# Nanobody design against the chaperone NapD

The site on NapD from Thalassobaculum posed a problem of mixed chemistry. Its strands carried nonpolar side chains, with acidic residues and proline-rich loops close by, so a binder had to cover a greasy surface without stranding the neighboring charges. All structures and binding changes described here were computed, and none was observed in an experiment.

Target sequence: MSAECHIASLLIQCRPTALEALAATIGAEPGVEVPITDPTGTLIAMLESPDQGTIADLAHRFTGLAGVLSCNLVFHGIDGEAGQPDPTALAGNGKAEGVDDERA

Starting nanobody: DVQLVESGGGLVQPGGSLRLSCAASGRTSSISITGWFRQAPGKEREFVVAIFSNGNTADAVSLEGRFTISRDNAKNTVYLQINSLRPEDTAVYYCASPTFARDSSGRLRKAGDYWGQGTLVTVSS

Co-folded model of the target and the binder:
């Protein structure tokens, strides 16, 4: 089984009147969070998927939603690469994966 | 818990520049988004610019690239450089950082949403 975890962020511009519906629709997609919205018509979506193809398919689909003016990939990373320290180590401050050093 | 403290606001003339700082303390996550927002009197808060863990940035198109975000990871500080200031840029500027953690199924979820108290930028004509 692949252990790859692709994380991507999309900057989505939309008509302000569509913002609430778009945030709800996009945020309901499995593996997608919408951490930032702005009532003037901006959303940032964070996508997590085991493969890049799913991320590309989601970005394409989001671009086609009613009220979307643009959808641009602004971040893409692969979580779980070798040699990466625990991202949440308290002494060193860290990342979300392995959120604490409380246990493995 | 994360604490964010903005600084660097002040009075500036049109056409001037200002550099805001957002110092973070406390537990931070490996996958983070730090954003700057602003709220002018009588208006809704609006998104300005964000920076991601890899250093990539995303900015509001309407701001015409006058706002540049950067980060110093050693200091846990995010900066906002504002150039060519205009009177309409007068606002309280906030930094915010949603944090993420994996839930019991292993999926990355928003865990918290932390905001600073704001720093006032006034552009006087």
């Amino acid at each position: 089984m692949s252990a790859e975890c692709h994380i991507a962020s999309l900057l989505i511009q939309c008509r302000p009147t569509a913002l609430e519906a778009l945030a709800a629709t996009i945020g309901a997609e499995p593996g997608v969070e919408v951490p930032i919205t702005d009532p003037t018509g901006t959303l940032i979506a964070m996508l997590e998927s085991p493969d890049q193809g799913t991320i590309a398919d989601l970005a394409h689909r989001f671009t086609g939603l009613a009220g979307v003016l643009s959808c641009n990939l602004v971040f893409h990373g692969i979580d779980g690469e070798a040699g990466q320290p625990d991202p949440t180590a308290l002494a060193g401050n860290g990342k979300a994966e392995g959120v604490d050093d409380e246990r493995a | 818990d994360v604490q964010l403290v903005e600084s660097g606001g002040g009075l500036v003339q049109p056409g001037g520049s200002l550099r805001l700082s957002c110092a973070a303390s406390g537990r931070t996550s490996s996958i983070s988004i730090t954003g700057w927002f602003r709220q002018a009197p009588g208006k809704e808060r609006e998104f300005v610019v964000a920076i991601f863990s890899n250093g990539n940035t995303a900015d509001a198109v309407s701001l015409e690239g006058r706002f540049t975000i950067s980060r110093d990871n050693a200091k846990n500080t995010v900066y906002l450089q504002i150039n060519s200031l205009r009177p309409e840029d007068t606002a309280v500027y906030y930094c915010a950082s949603p944090t993420f953690a994996r839930d019991s199924s292993g999926r990355l979820r928003k865990a918290g949403d932390y905001w600073g108290q704001g720093t006032l930028v006034t552009v006087s004509s």

Numbering runs sequentially along each chain, without an antibody scheme, and all mutations were in the binder. Initially, its framework lay against target I36, D38 and P39, CDR2 covered target V74 and F75, and CDR3 formed salt bridges to target E33, E48 and D79.

## S29D/F52Y

S29D/F52Y was predicted to bind about as tightly as the starting design, which was kept. In CDR2, Y52 gained a hydrogen bond to target S9 and still touched V74 and F75, but lost the phenylalanine's contact with I44. D29 in CDR1 only grazed target G94.

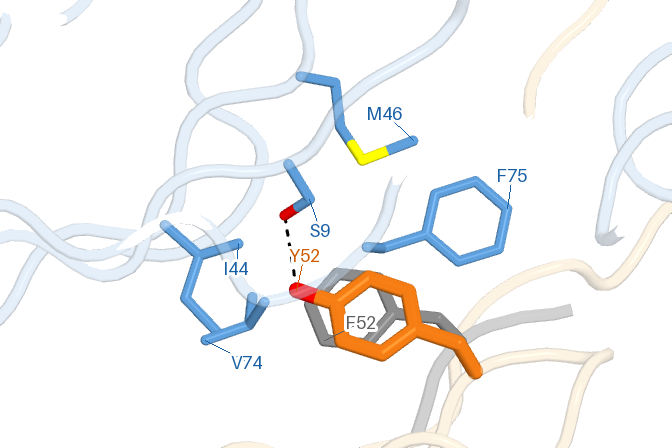
F52Y near target S9, I44, V74 and F75, with the old side chain gray, the new one orange and target residues blue. Throughout, dashed lines are the polar contacts of just the one model drawn; the text follows the consensus of the predictions, so the two can differ.

## F52Y/N54H

The calculation favored F52Y/N54H, making it the best design so far. Y52 again hydrogen-bonded to target S9, while H54, also in CDR2, kept the asparagine's contact with target F75 and added L90 as the pose shifted. The histidine ring may have offered more packing surface, although neither mutation was tested alone.

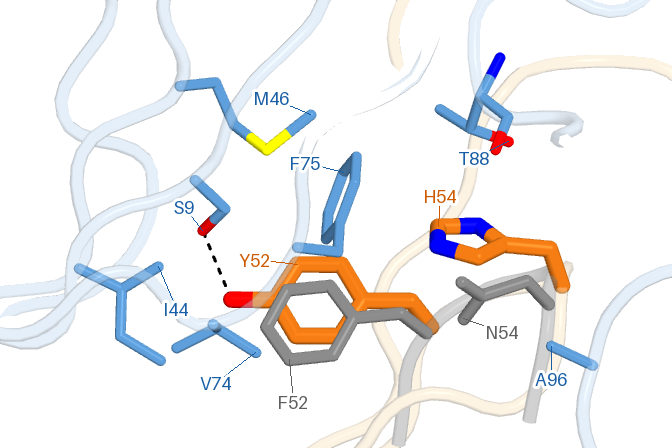
F52Y/N54H with target S9, I44, V74 and F75.

## A50R/R109K

A50R/R109K was far less likely to bind, by the model, and yielded no reliable complex. A50 in CDR2 had sat at the edge of target I44, and R109 in CDR3 had paired with target E33. Lysine preserved that charge, so a bulky arginine beside a nonpolar strand was the more plausible problem.

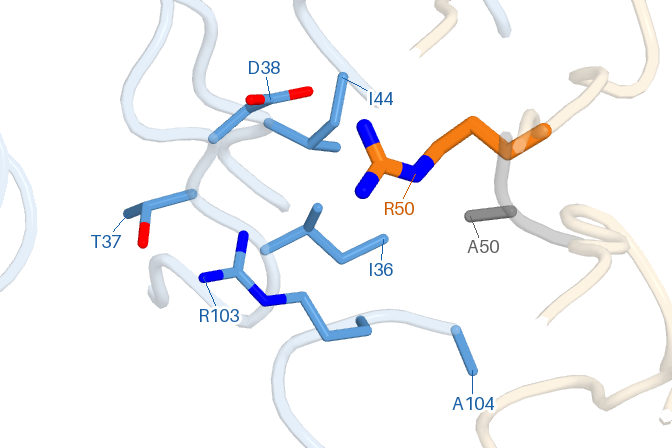
A50R near target I36, T37, D38 and I44.

## H54M/R109S

H54M/R109S ranked level with the best design so far and was not adopted. Methionine, like histidine, lay against target F75, with P87 replacing L90 as its other partner. S109 gave up the salt bridge to target E33. Either that bridge was dispensable here or the methionine compensated for it.

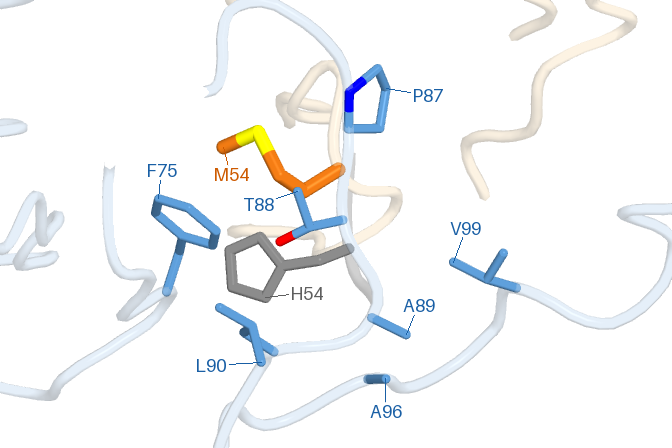
H54M among target F75, P87 and L90.

## H54R/G55N

H54R/G55N was predicted to weaken binding greatly, and the binder could not be placed with confidence. H54 had rested on target F75 and L90, whereas G55 had no lasting contact. Arginine may have suited those nonpolar partners poorly, or CDR2 may have needed glycine's flexibility.

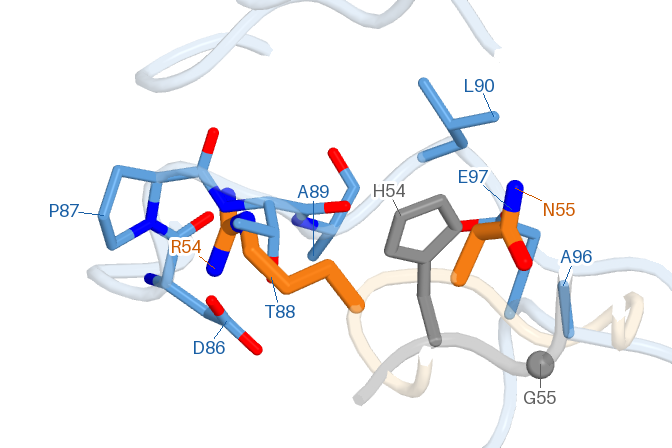
H54R/G55N near target D86, P87 and L90.

## S29D/R107Y

S29D/R107Y was predicted to bind more tightly and became the best design so far. In CDR3, R107 had only brushed target E48, but Y107 settled against target P30 and G31, where proline and exposed backbone suit a flat ring. D29 merely skimmed target A89, making tyrosine the likelier contributor. In the shifted pose, binder K110 gained a backbone hydrogen bond to target E33, while binder N56 lost its bond to the V74 backbone.

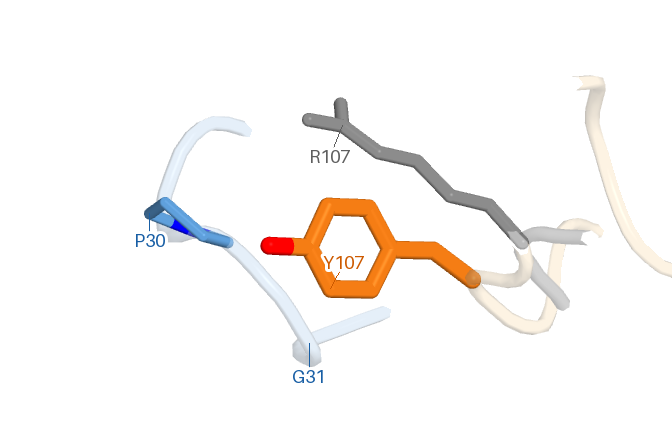
R107Y beside target P30 and G31.

## Y52D/G112I

Y52D/G112I ranked far lower. Y52 had been hydrogen-bonding to target S9 and covering M46, V74 and F75, whereas D52 scarcely reached V74. A short, charged side chain probably left this nonpolar patch poorly covered. Position 112 in CDR3 had no persistent target contact with either residue.

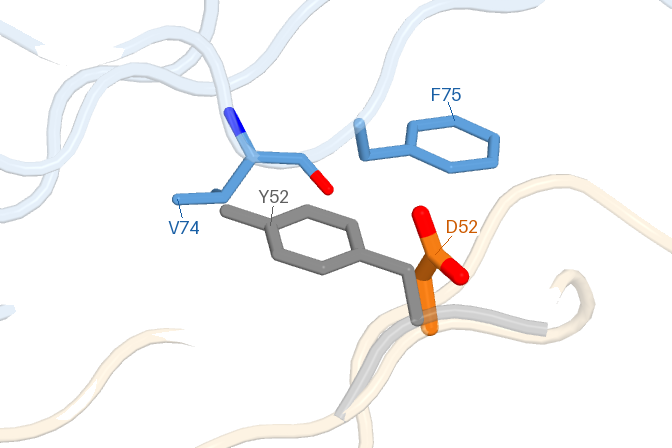
Y52D beside target V74 and F75.

## S32V/L108W

The calculation strongly disfavored S32V/L108W and found no dependable pose. S32 in CDR1 had made no stable contact, and L108 in CDR3 had lightly touched target E33 and E48. Tryptophan may have been too bulky beside those glutamates, though the valine could also have contributed.

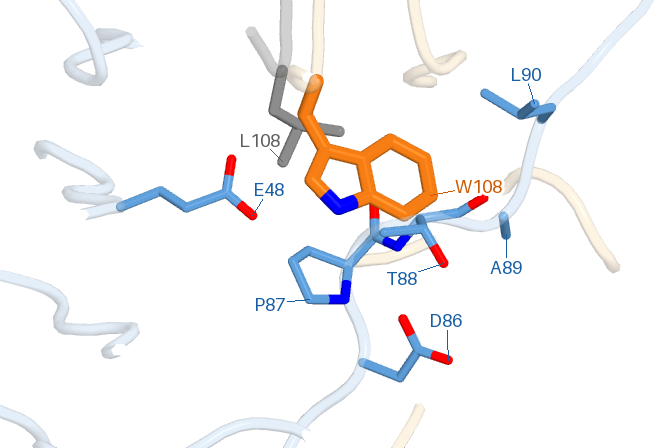
L108W near target E48, D86 and P87.

## S30G/G106F

S30G/G106F was predicted to bind much more weakly. Position 30 in CDR1 stayed off the target, and F106 in CDR3 lost the glycine's faint contact with target E48. The pose moved, and binder K110 stopped packing against target E33. These small contact changes did not explain so large a drop.

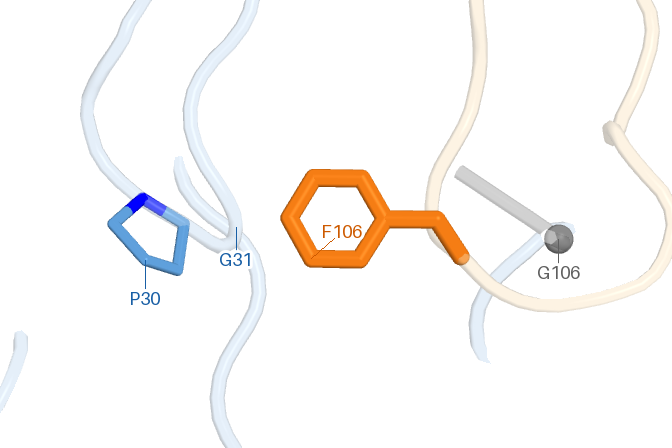
G106F near target P30 and G31.

## R102M/Y114I

By the model, R102M/Y114I was much less likely to bind, with no trustworthy complex emerging. R102 in CDR3 had formed a salt bridge with target E48, which neutral methionine could not reproduce. Y114 had no regular target contact, although it might have supported the loop.

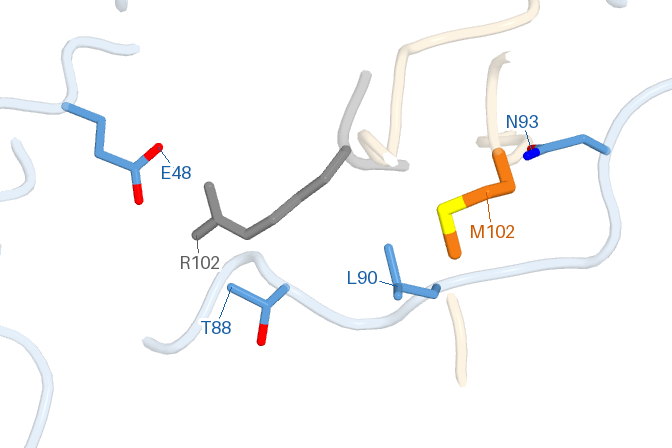
R102M near target E48, T88 and L90.

## K110V/G112S

K110V/G112S ranked lower. V110 kept the lysine's backbone hydrogen bond to target E33 and its packing on E33 and P35, while S112 remained off the target. The shifted pose even gained polar contacts elsewhere, so the contacts left the decline unexplained. Lost positive charge or a less flexible CDR3 could have been responsible.

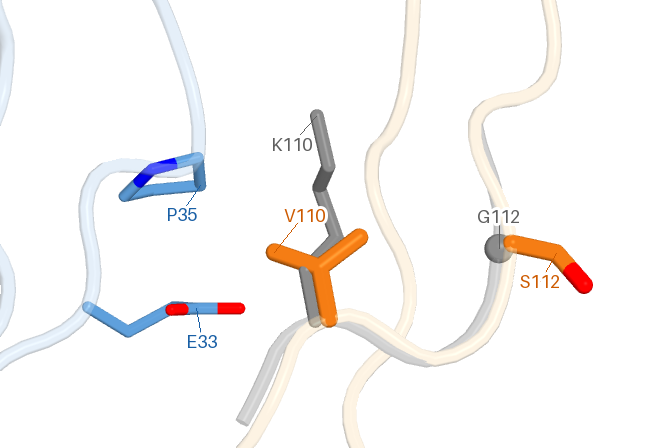
K110V/G112S with target E33 and P35.

## R102G/G112V

R102G/G112V was predicted to weaken binding sharply and gave no credible pose. Glycine removed the side chain that bridged to target E48, again suggesting that R102 mattered. However, every variant replacing G112 had also ranked lower, so that non-contacting glycine may have helped shape CDR3.

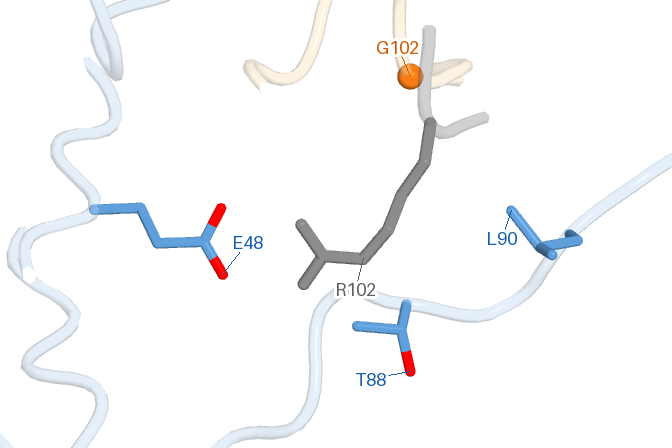
R102G near target E48, T88 and L90.

## H54N/K110T

H54N/K110T was heavily disfavored by the calculation. In the best design so far, H54 lay against target P85 and hydrogen-bonded to the D86 backbone, while N54 touched only F75. T110 kept the backbone bond to target E33 and added another hydrogen bond to it, but lost the packing on E33 and P35. Both shorter side chains plausibly covered too little surface.

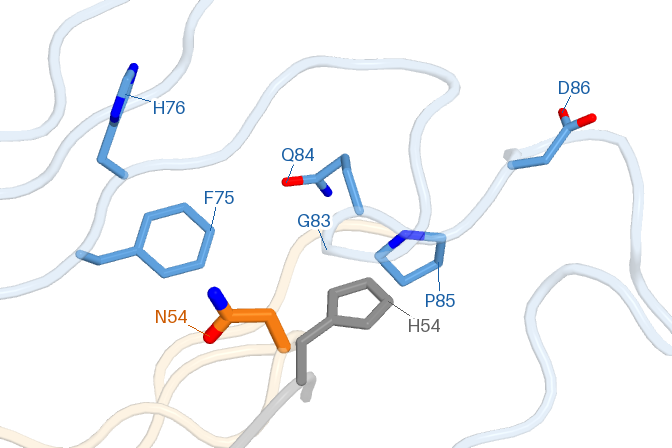
H54N near target F75, P85 and D86.

## Y52F/H54N

Y52F/H54N, which restored the original CDR2, ranked much lower. F52 lost the hydrogen bond to target S9 and traded M46 for I44, and N54 exchanged target P85 and D86 for F75. Binder I33 also left target I36 and I44 as the pose changed. This supported keeping Y52 and H54 together, without separating their contributions.

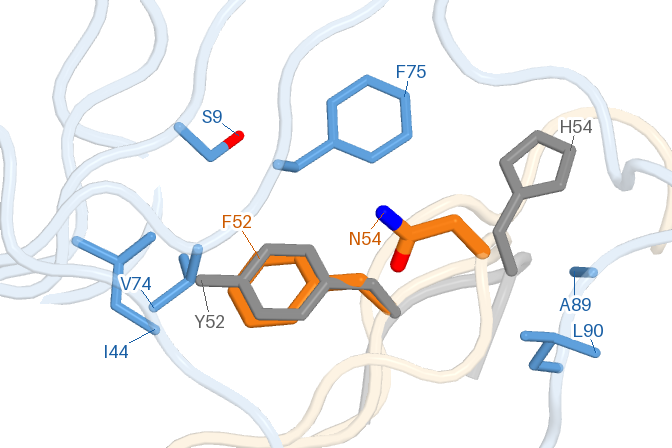
Y52F/H54N with target S9, I44, V74 and F75.

## I33F/R109Y

The model rated I33F/R109Y far less likely to bind and settled on no convincing pose. Binder I33 in CDR1 had nestled against target I36 and I44, where phenylalanine may have been too large. R109 had only weak contacts with target G27, V32 and E33, but tyrosine also removed a positive charge near that glutamate.

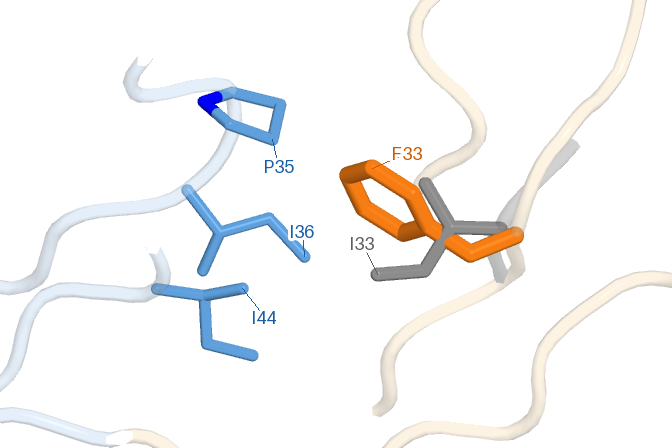
I33F beside target P35, I36 and I44.

## S32L/L108N

S32L/L108N was predicted to strengthen binding and became the best design so far. Binder L32 reached target M46 and P85 lightly, where serine had made no lasting contact. N108 replaced leucine's glancing contacts with a backbone hydrogen bond to target E48. The pose adjusted, bringing binder Y107 onto E48 and restoring the R109 salt bridge to target E33. Since leucine had made the same backbone bond in the starting design, the gain may have reflected better seating of the loop.

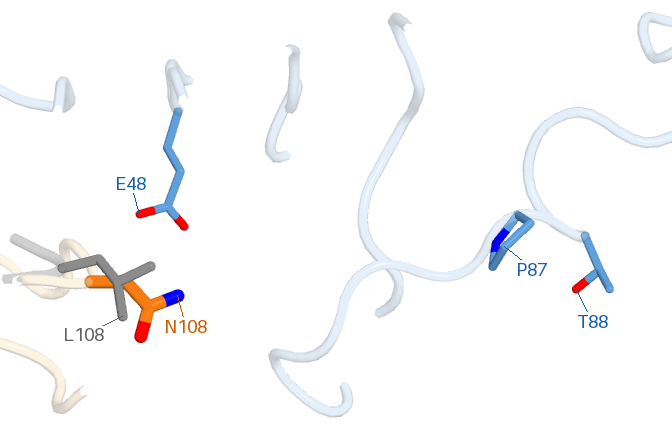
L108N near target E48, P87 and T88.

## H54A/N108K

H54A/N108K was predicted to bind far more weakly, so the preceding design was retained. H54 had packed against target F75, P85 and P87, but alanine hardly reached F75. K108 lost the backbone bond to target E48 and only grazed E33, despite its complementary charge. Reduced CDR2 packing and a displaced CDR3 probably both contributed.

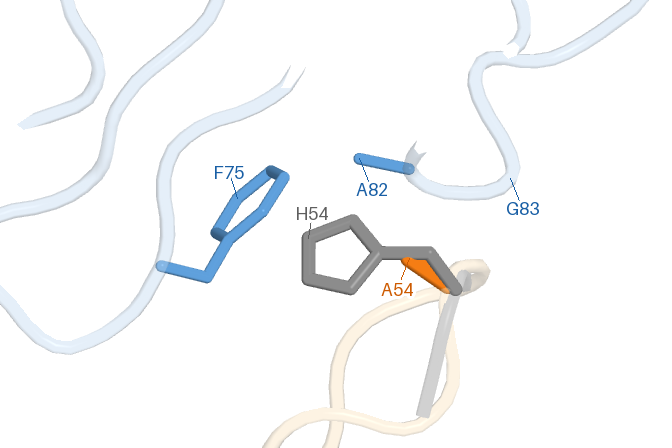
H54A near target F75, A82 and G83.

## The final design

The overall best carried S29D/S32L/F52Y/N54H/R107Y/L108N. It ranked far higher than the starting design, with a confidently predicted interface.

Final sequence: DVQLVESGGGLVQPGGSLRLSCAASGRTDSILITGWFRQAPGKEREFVVAIYSHGNTADAVSLEGRFTISRDNAKNTVYLQINSLRPEDTAVYYCASPTFARDSSGYNRKAGDYWGQGTLVTVSS

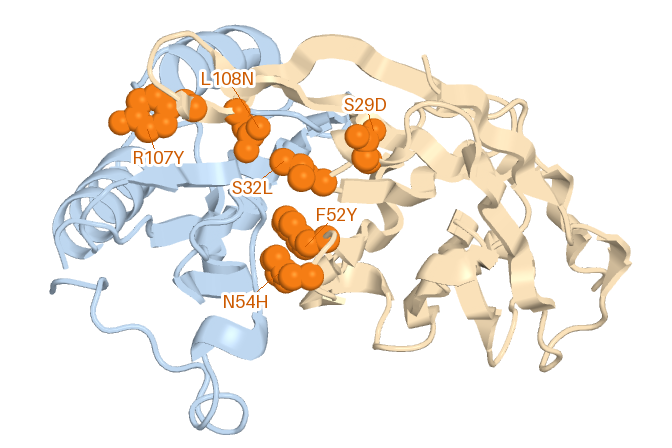
The final complex, with the target pale blue, the binder pale orange and side chains that differ from the start as orange spheres.

## What the predictions favored at this site

The predictions favored a nonpolar core, with binder I33, F37 and F47 covering target I36, I44 and M46, and binder P98 and F100 resting on target P35. In CDR2, they favored an aromatic residue at 52 over target V74 and F75, with tyrosine adding a hydrogen bond to S9. Position 54 suited a sizeable, mostly uncharged side chain near target F75 and the proline-rich loop: histidine was retained, and methionine was tolerated in one pairing.

At the acidic edge, the preferred CDR3 offered R102 to target E48 and K110 to E33 and P35. It placed Y107 over target P30 and G31, and a small polar residue at 108, whose backbone bonded to E48. R109 added a salt bridge but appeared less essential.

The calculation disfavored variants that added charge at 50, 52 or 54, enlarged 33 or 108, removed the charge at 102 or 110, or replaced glycine at 55, 106 or 112. Because mutations always came in pairs, each of these single-position preferences remained an inference.